# Nanobody substitutions against a CarD-like regulator

The target was a Eubacteriales transcriptional regulator similar to M. xanthus CarD.

Target sequence: MFEVSDIVAYGVNGVCTVTEITTKRIDKVNVEYYVLSPNATKTAKVFVPVQNEKLVGKMRAVLTKDEIIDLLDNMPKEEEWISNKNIRFETFKNIISEGKSSELLRLIRTLKLHEKQQLKRGKRLHMADERFLKEAEKMVLGEFAYVLNESTDDILNRIVNCA

Starting nanobody, numbered sequentially: DVQLVESGGGLVQPGGSLRLSCAASGRISSIDMLGWFRQAPGKEREFIGAIARIVGLLYYALSEYGRFTISRDNSKNTLYLQMNSLRPEDTAVYYCAAVLPFSGLEPEDFDYWGQGTLVTVSS

Folding the sequences together gives this model.
């Protein structure tokens, strides 16, 4: 249960403030919403149906500074590229769906390192991999930057170069 | 794949109201989000709002919150945009768009587009 003024992390929307709880008529049904204003994004409010346990369940308190530092310090040193496209995409889909910060960090580093290798060969990431990378970055970088009071570029460098 | 057809555009006086419709057809069961954009002459395409095809998330652009209302009728596979208190600066081509999976609110984040419907607000 969330209240007005709560600060939450909400997936690709990043860090948000709950600004109101309101009801709207959608297709002749009254739907009660949490209204989230993304702190870093200036373009849109997000309306989360209060009765939708799946969508509300993705709302969480932001991590503490110590939790974020611990995640960054404990990242696995070796990353293995999954060459089978179907297995890789299913793996990344599951990581994004669960939204676990440690797995999202691993996904980001894996894809950034692979992207760097592909660029040396004049190649780009597969389109699906690029999309997964963008989604994971949206879910993690804003929160870590907010809590640590650092730029998203600095956070990304810590993820990629911290091995 | 997915076809989107807008209708309901036209000429309206300042302060007036207009309701746009977007009929969706094809493989619509694969669509995550449906939304509205507009493009005024000489400007970039601008996000208005988006709504999940099934009960779910709803987004509104901050600049249009309050005057414009997005709704849908799933029995007709139709998305609506109710526009109130129209102003000359709302003159634009209005586009319906759809995406799966939803990852952002920029035009490049949406996969399917209608041809657009012109709304002109002038006295």
């Amino acid at each position: 249960m969330f209240e007005v003024s709560d600060i939450v992390a909400y997936g690709v929307n990043g860090v948000c403030t709950v600004t109101e709880i309101t009801t709207k008529r959608i297709d002749k049904v009254n739907v009660e919403y949490y209204v989230l204003s993304p702190n870093a994004t200036k373009t849109a409010k997000v309306f989360v149906p209060v009765q939708n346990e799946k969508l509300v369940g993705k709302m969480r308190a932001v991590l503490t500074k110590d939790e974020i530092i611990d995640l960054l310090d404990n990242m696995p040193k070796e990353e293995e590229w999954i060459s089978n496209k179907n297995i890789r995409f299913e793996t990344f889909k599951n990581i994004i769906s669960e939204g676990k910060s440690s797995e999202l960090l691993r996904l980001i580093r894996t894809l950034k390192l692979h992207e760097k290798q592909q660029l040396k060969r004049g190649k780009r990431l597969h389109m699906a991999d690029e999309r997964f990378l963008k989604e994971a970055e949206k879910m993690v970088l804003g929160e870590f930057a907010y809590v640590l009071n650092e730029s998203t570029d600095d956070i990304l460098n810590r993820i990629v170069n911290c091995a | 794949d997915v076809q989107l057809v807008e209708s309901g555009g036209g000429l309206v006086q300042p302060g007036g109201s207009l309701r746009l419709s977007c009929a969706a057809s094809g493989r619509i069961s694969s669509i995550d989000m449906l939304g509205w954009f507009r493009q005024a002459p000489g400007k970039e395409r601008e996000f208005i709002g988006a709504i999940a095809r099934i009960v779910g998330l709803l987004y509104y652009a901050l600049s249009e919150y309050g005057r414009f209302t997005i709704s849908r009728d799933n029995s007709k596979n139709t998305l609506y945009l109710q526009m109130n208190s129209l102003r000359p600066e709302d003159t634009a081509v209005y586009y319906c768009a759809a995406v799966l999976p939803f990852s952002g609110l920029e035009p490049e984040d949406f996969d399917y587009w209608g041809q657009g419907t012109l709304v002109t607000v002038s006295s």

All structures and binding outcomes here were computed, not measured.

## L105F

L105F, placed in the starting design, seemed strongly unfavorable to predicted binding. Leu105 in CDR3 had only grazed target Ala44. Phenylalanine packed against that residue, and binder Val55 gained contact with target Leu55. These added contacts did not explain the loss. The starting design remained the template.

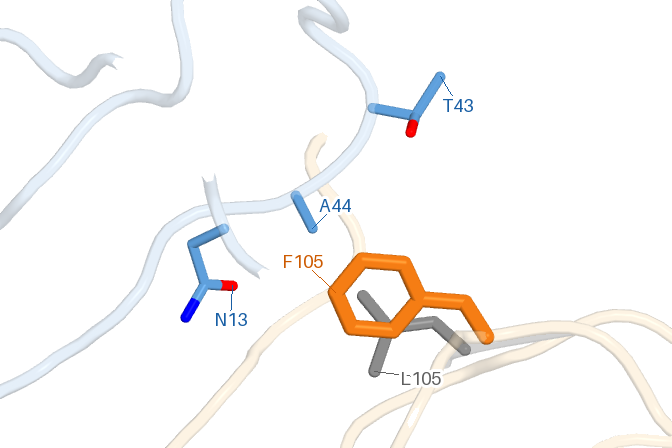
L105F, with the old side chain in gray, the new one in orange and target Asn13, Thr43 and Ala44 in blue. Dashes in these pictures mark polar contacts in a single prediction; the text follows the consensus of the predictions, so the two can differ.

## L58F

The computed verdict on L58F was a large loss. Leu58 in CDR2 had rested against target Lys24, Tyr33 and Phe47, with a backbone-to-backbone hydrogen bond to Phe47. The mutant could not be placed reliably on the target, which suggested that the site had no room for a ring.

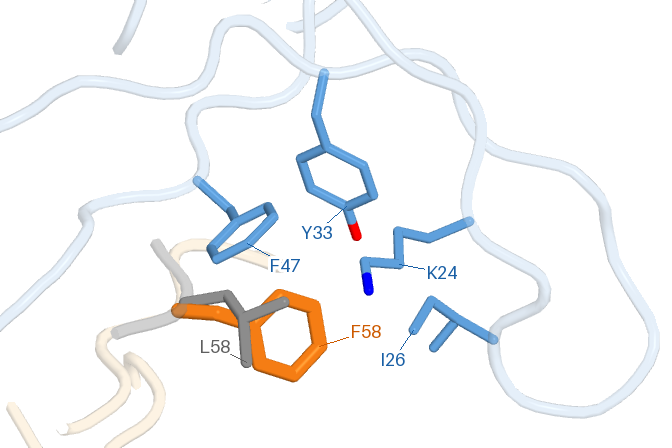
L58F beside target Lys24, Ile26, Tyr33 and Phe47.

## L58Y

What L58Y did to predicted binding was weaken it sharply. Like phenylalanine, tyrosine gave no trustworthy bound structure. Although target Tyr33 and Phe47 are aromatic, the smaller, branched leucine apparently fitted against them better than another ring did.

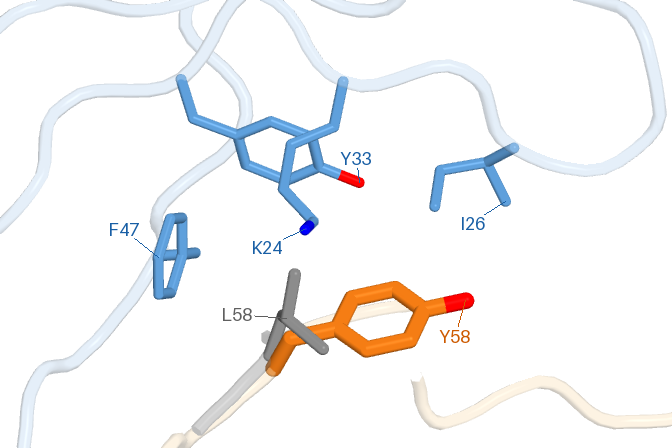
L58Y beside target Lys24, Ile26, Tyr33 and Phe47.

## L105E

L105E was notable because it severely impaired modelled binding. A carboxylate replaced the leucine near target Ala44, and no dependable complex emerged. Shedding water from a charged group may have been costly here, but there were no new contacts to check this against.

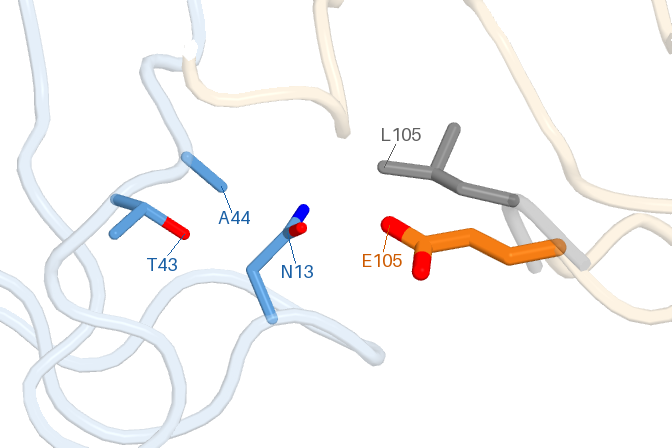
L105E near target Asn13, Thr43 and Ala44.

## G56N

The G56N mutant's predicted affinity rose above the template's. Gly56 in CDR2 had only skimmed target Tyr33, Phe47, Pro49 and Leu55. Asparagine packed against target Ile26, Val31 and Pro49 and made a backbone hydrogen bond with Tyr33, probably filling space that glycine had left empty. Binder Val55 gained contact with target Leu55, while binder Leu57 lost target Tyr10 and Leu55. This mutant became the template.

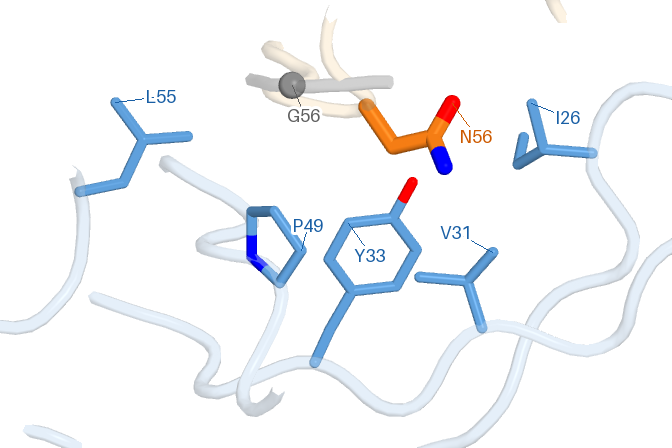
G56N among target Ile26, Val31, Tyr33, Pro49 and Leu55.

## D109I

Predicted affinity after D109I stood about level with the template's. Asp109 in CDR3 had formed salt bridges with target Lys134 and Lys138. Isoleucine gave these up and made a backbone hydrogen bond with target Arg131, while binder Glu106 took over the bridge to Lys138. The gains and losses apparently cancelled, and the substitution was not kept.

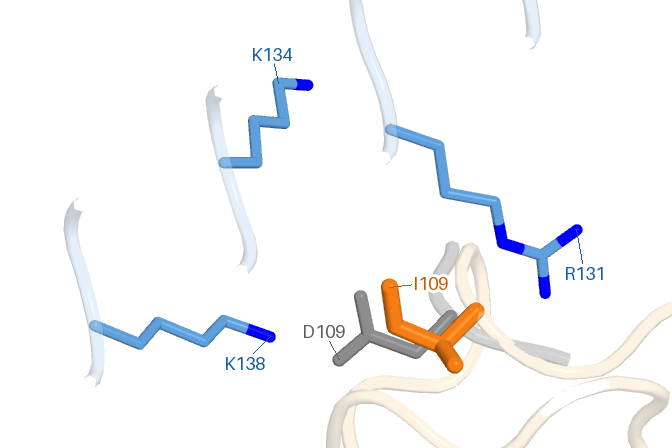
D109I with target Arg131, Lys134 and Lys138.

## L105Y

In the G56N template, L105Y appeared highly unfavorable to computed binding. Tyrosine reached target Thr41, whereas leucine had brushed Ala44. Meanwhile binder Asn56 lost its packing against target Ile26, as did binder Leu58 against target Tyr33. With phenylalanine and glutamate also faring badly, Leu105 may have mattered more for shaping CDR3 than for touching the target.

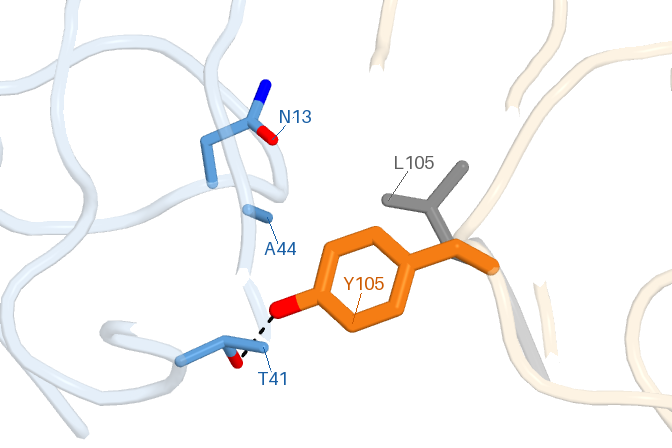
L105Y near target Asn13, Thr41 and Ala44.

## L57I

For L57I, the predicted verdict was a loss. Leu57 in CDR2 had lain against target Val48, and isoleucine met target Tyr10 and Val46 instead. Binder Tyr59 lost both its hydrogen bond and its packing with target Asn13. Branching closer to the backbone may have shifted this stretch of CDR2, and leucine was retained.

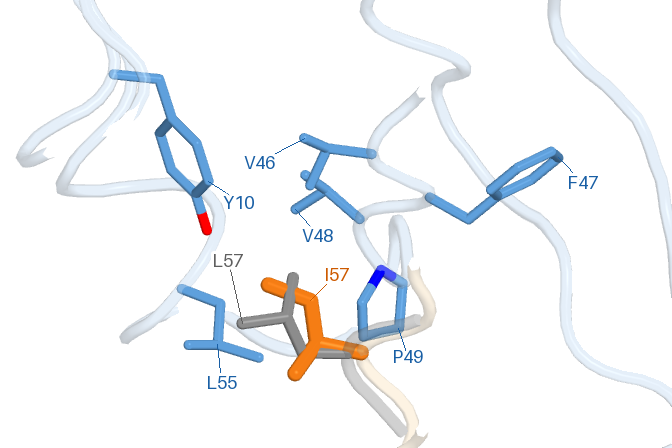
L57I among target Tyr10, Val46, Phe47, Val48, Pro49 and Leu55.

## V55L

The effect of V55L on modelled binding was to weaken it. Both valine and leucine at this CDR2 position touched the target's Leu55, so the longer side chain found no new partner. Binder Asn56 lost target Ile26, and binder Asp109 lost its salt bridge to target Lys134, perhaps because the extra bulk nudged the binder. Valine stayed.

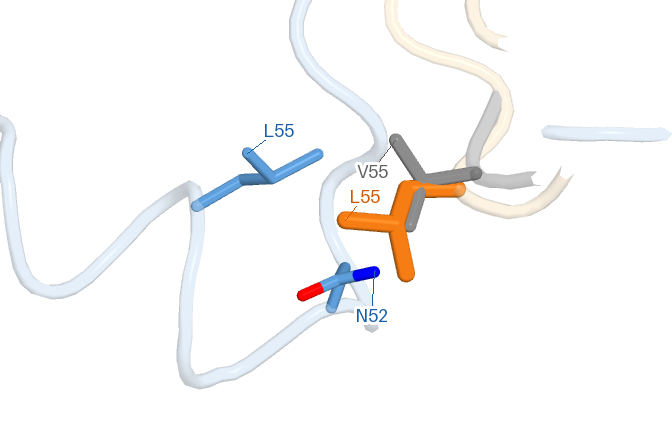
Binder V55L beside target Asn52 and Leu55.

## Y59W

Y59W was of interest because it impaired predicted binding. Tyr59 in CDR2 had hydrogen-bonded to target Asn13 and packed against Asn13 and Val46. Tryptophan kept the bond and the Val46 contact but lost the Asn13 packing.

Binder Leu57, Tyr60 and Phe102 gained contacts with target Leu55, Lys24 and Val12, respectively, while binder Tyr65 lost target Phe47. The larger ring seemed to rearrange the interface at a net cost, and it was not kept.

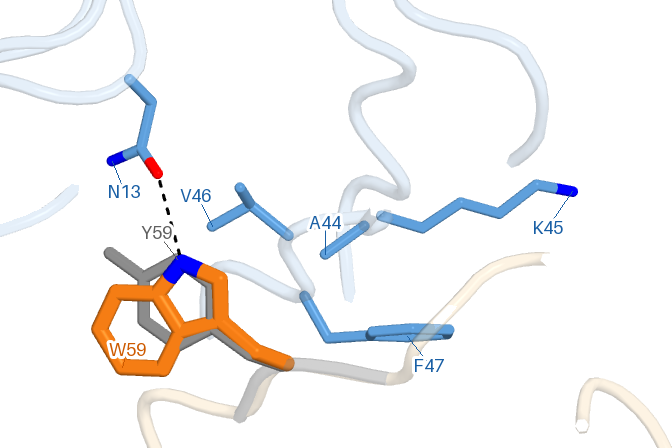
Y59W with target Asn13 and Ala44 through Phe47.

## I51M

The I51M mutant's expected affinity stayed roughly level with the template's. Methionine at this CDR2 position contacted target Ile26 as isoleucine had, although binder Asn56 lost its own contact with Ile26. Either hydrophobic side chain seemed adequate, and the template kept isoleucine.

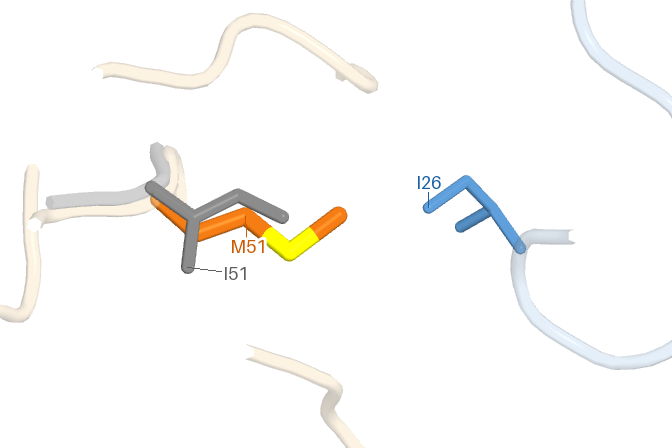
I51M beside target Ile26.

## N56P

After N56P, computed affinity stood about where the template's did. Proline preserved the packing against target Ile26, Val31 and Pro49 and the backbone hydrogen bond with Tyr33, and binder Leu57 regained target Leu55. This implied that filling the space mattered more than having asparagine's amide. Asn56 remained in the template.

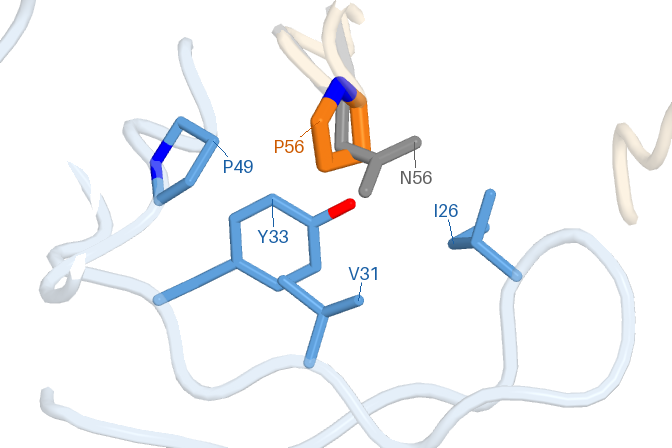
N56P among target Ile26, Val31, Tyr33 and Pro49.

## P101W

P101W, placed in the template, seemed favorable to predicted binding. Pro101 in CDR3 had scarcely reached target Arg131. Tryptophan packed against Lys93 and Glu135 on the target's helices and hydrogen-bonded to Glu135. An indole can lie along the aliphatic parts of charged side chains while donating a hydrogen bond, which plausibly suited this patch. Binder Asp109 lost its salt bridge to target Lys134. G56N/P101W became the template.

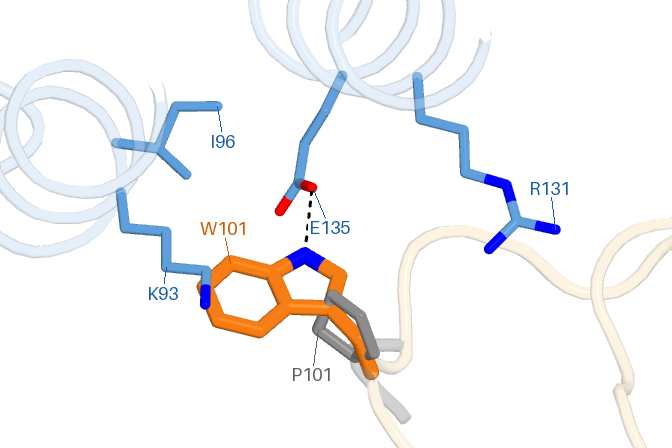
P101W with target Lys93, Ile96, Arg131 and Glu135.

## L58W

The modelled verdict on L58W was a heavy loss. Leucine had still been nestled against target Lys24, Tyr33 and Phe47, whereas tryptophan left the binding mode uncertain. All three aromatic replacements thus behaved alike, consistent with a size or shape limit. Leu58 was retained.

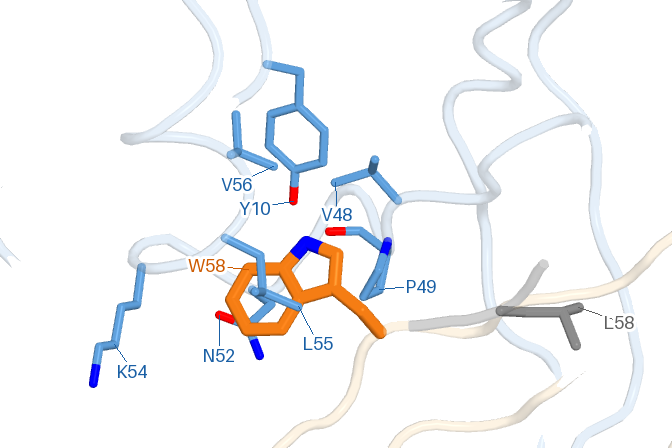
The L58W mutant laid onto the template's pose, with target Tyr10, Val48, Pro49, Asn52, Lys54, Leu55 and Val56.

## D109I in the G56N/P101W template

What D109I did to predicted binding in this template was strengthen it. Binder Asp109 now had no salt bridges and only a glancing contact with target Lys138. Isoleucine again made a backbone hydrogen bond with target Arg131, and binder Glu106 again paired with Lys138. Binder Trp101 also gained a backbone hydrogen bond with Arg131. The previously neutral substitution probably helped because aspartate had little left to give up, and it was kept.

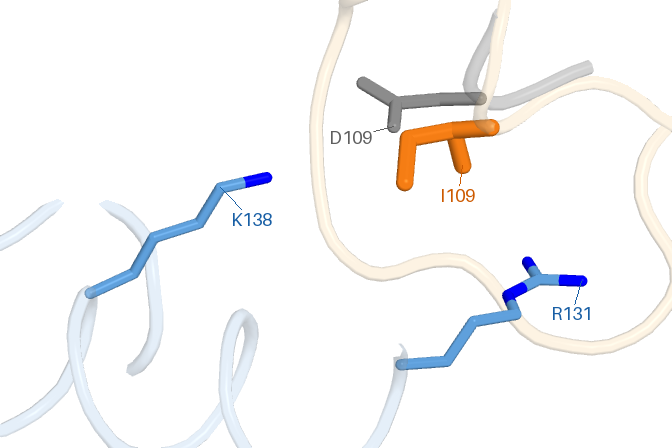
D109I with target Arg131 and Lys138.

## G56N/P101W/D109I

The best design overall was G56N/P101W/D109I, predicted to bind far better than the starting nanobody.

Final sequence: DVQLVESGGGLVQPGGSLRLSCAASGRISSIDMLGWFRQAPGKEREFIGAIARIVNLLYYALSEYGRFTISRDNSKNTLYLQMNSLRPEDTAVYYCAAVLWFSGLEPEIFDYWGQGTLVTVSS

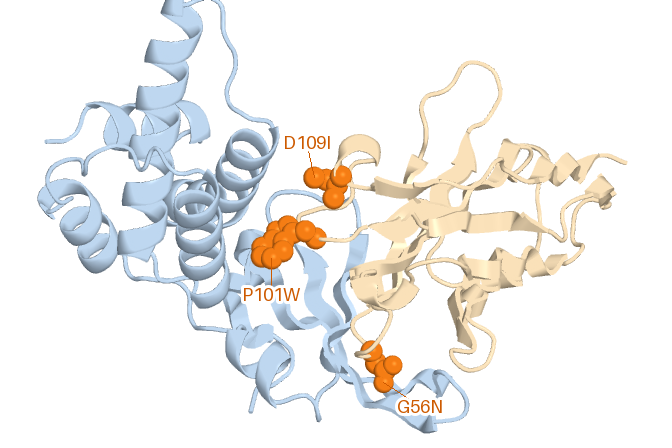
The final complex, with the target in pale blue, the binder in pale orange and the G56N/P101W/D109I side chains as orange spheres.

## What the predictions favored

Along the target's strands, the predictions favored backbone pairing backed by closely fitted side chains. Binder Leu58 and the framework residues Tyr60 and Leu62 bonded to the backbone of target Phe47, Lys45 and the adjoining loop residue Thr43, respectively. Binder position 56 did better with asparagine or proline than with glycine, and position 51 accepted isoleucine or methionine.

On the target's helices, they favored a large ring able to donate a hydrogen bond at binder position 101, facing target Lys93 and Glu135. With that tryptophan present, isoleucine was preferred to aspartate at 109, leaving binder Glu106 and Asp111 to pair with target Lys138 and Arg131.

The binder changes to avoid most were aromatics at 58 and replacement of Leu105 by phenylalanine, tyrosine or glutamate. Smaller predicted penalties came from enlarging Val55 or Tyr59 and from moving the branch point of Leu57.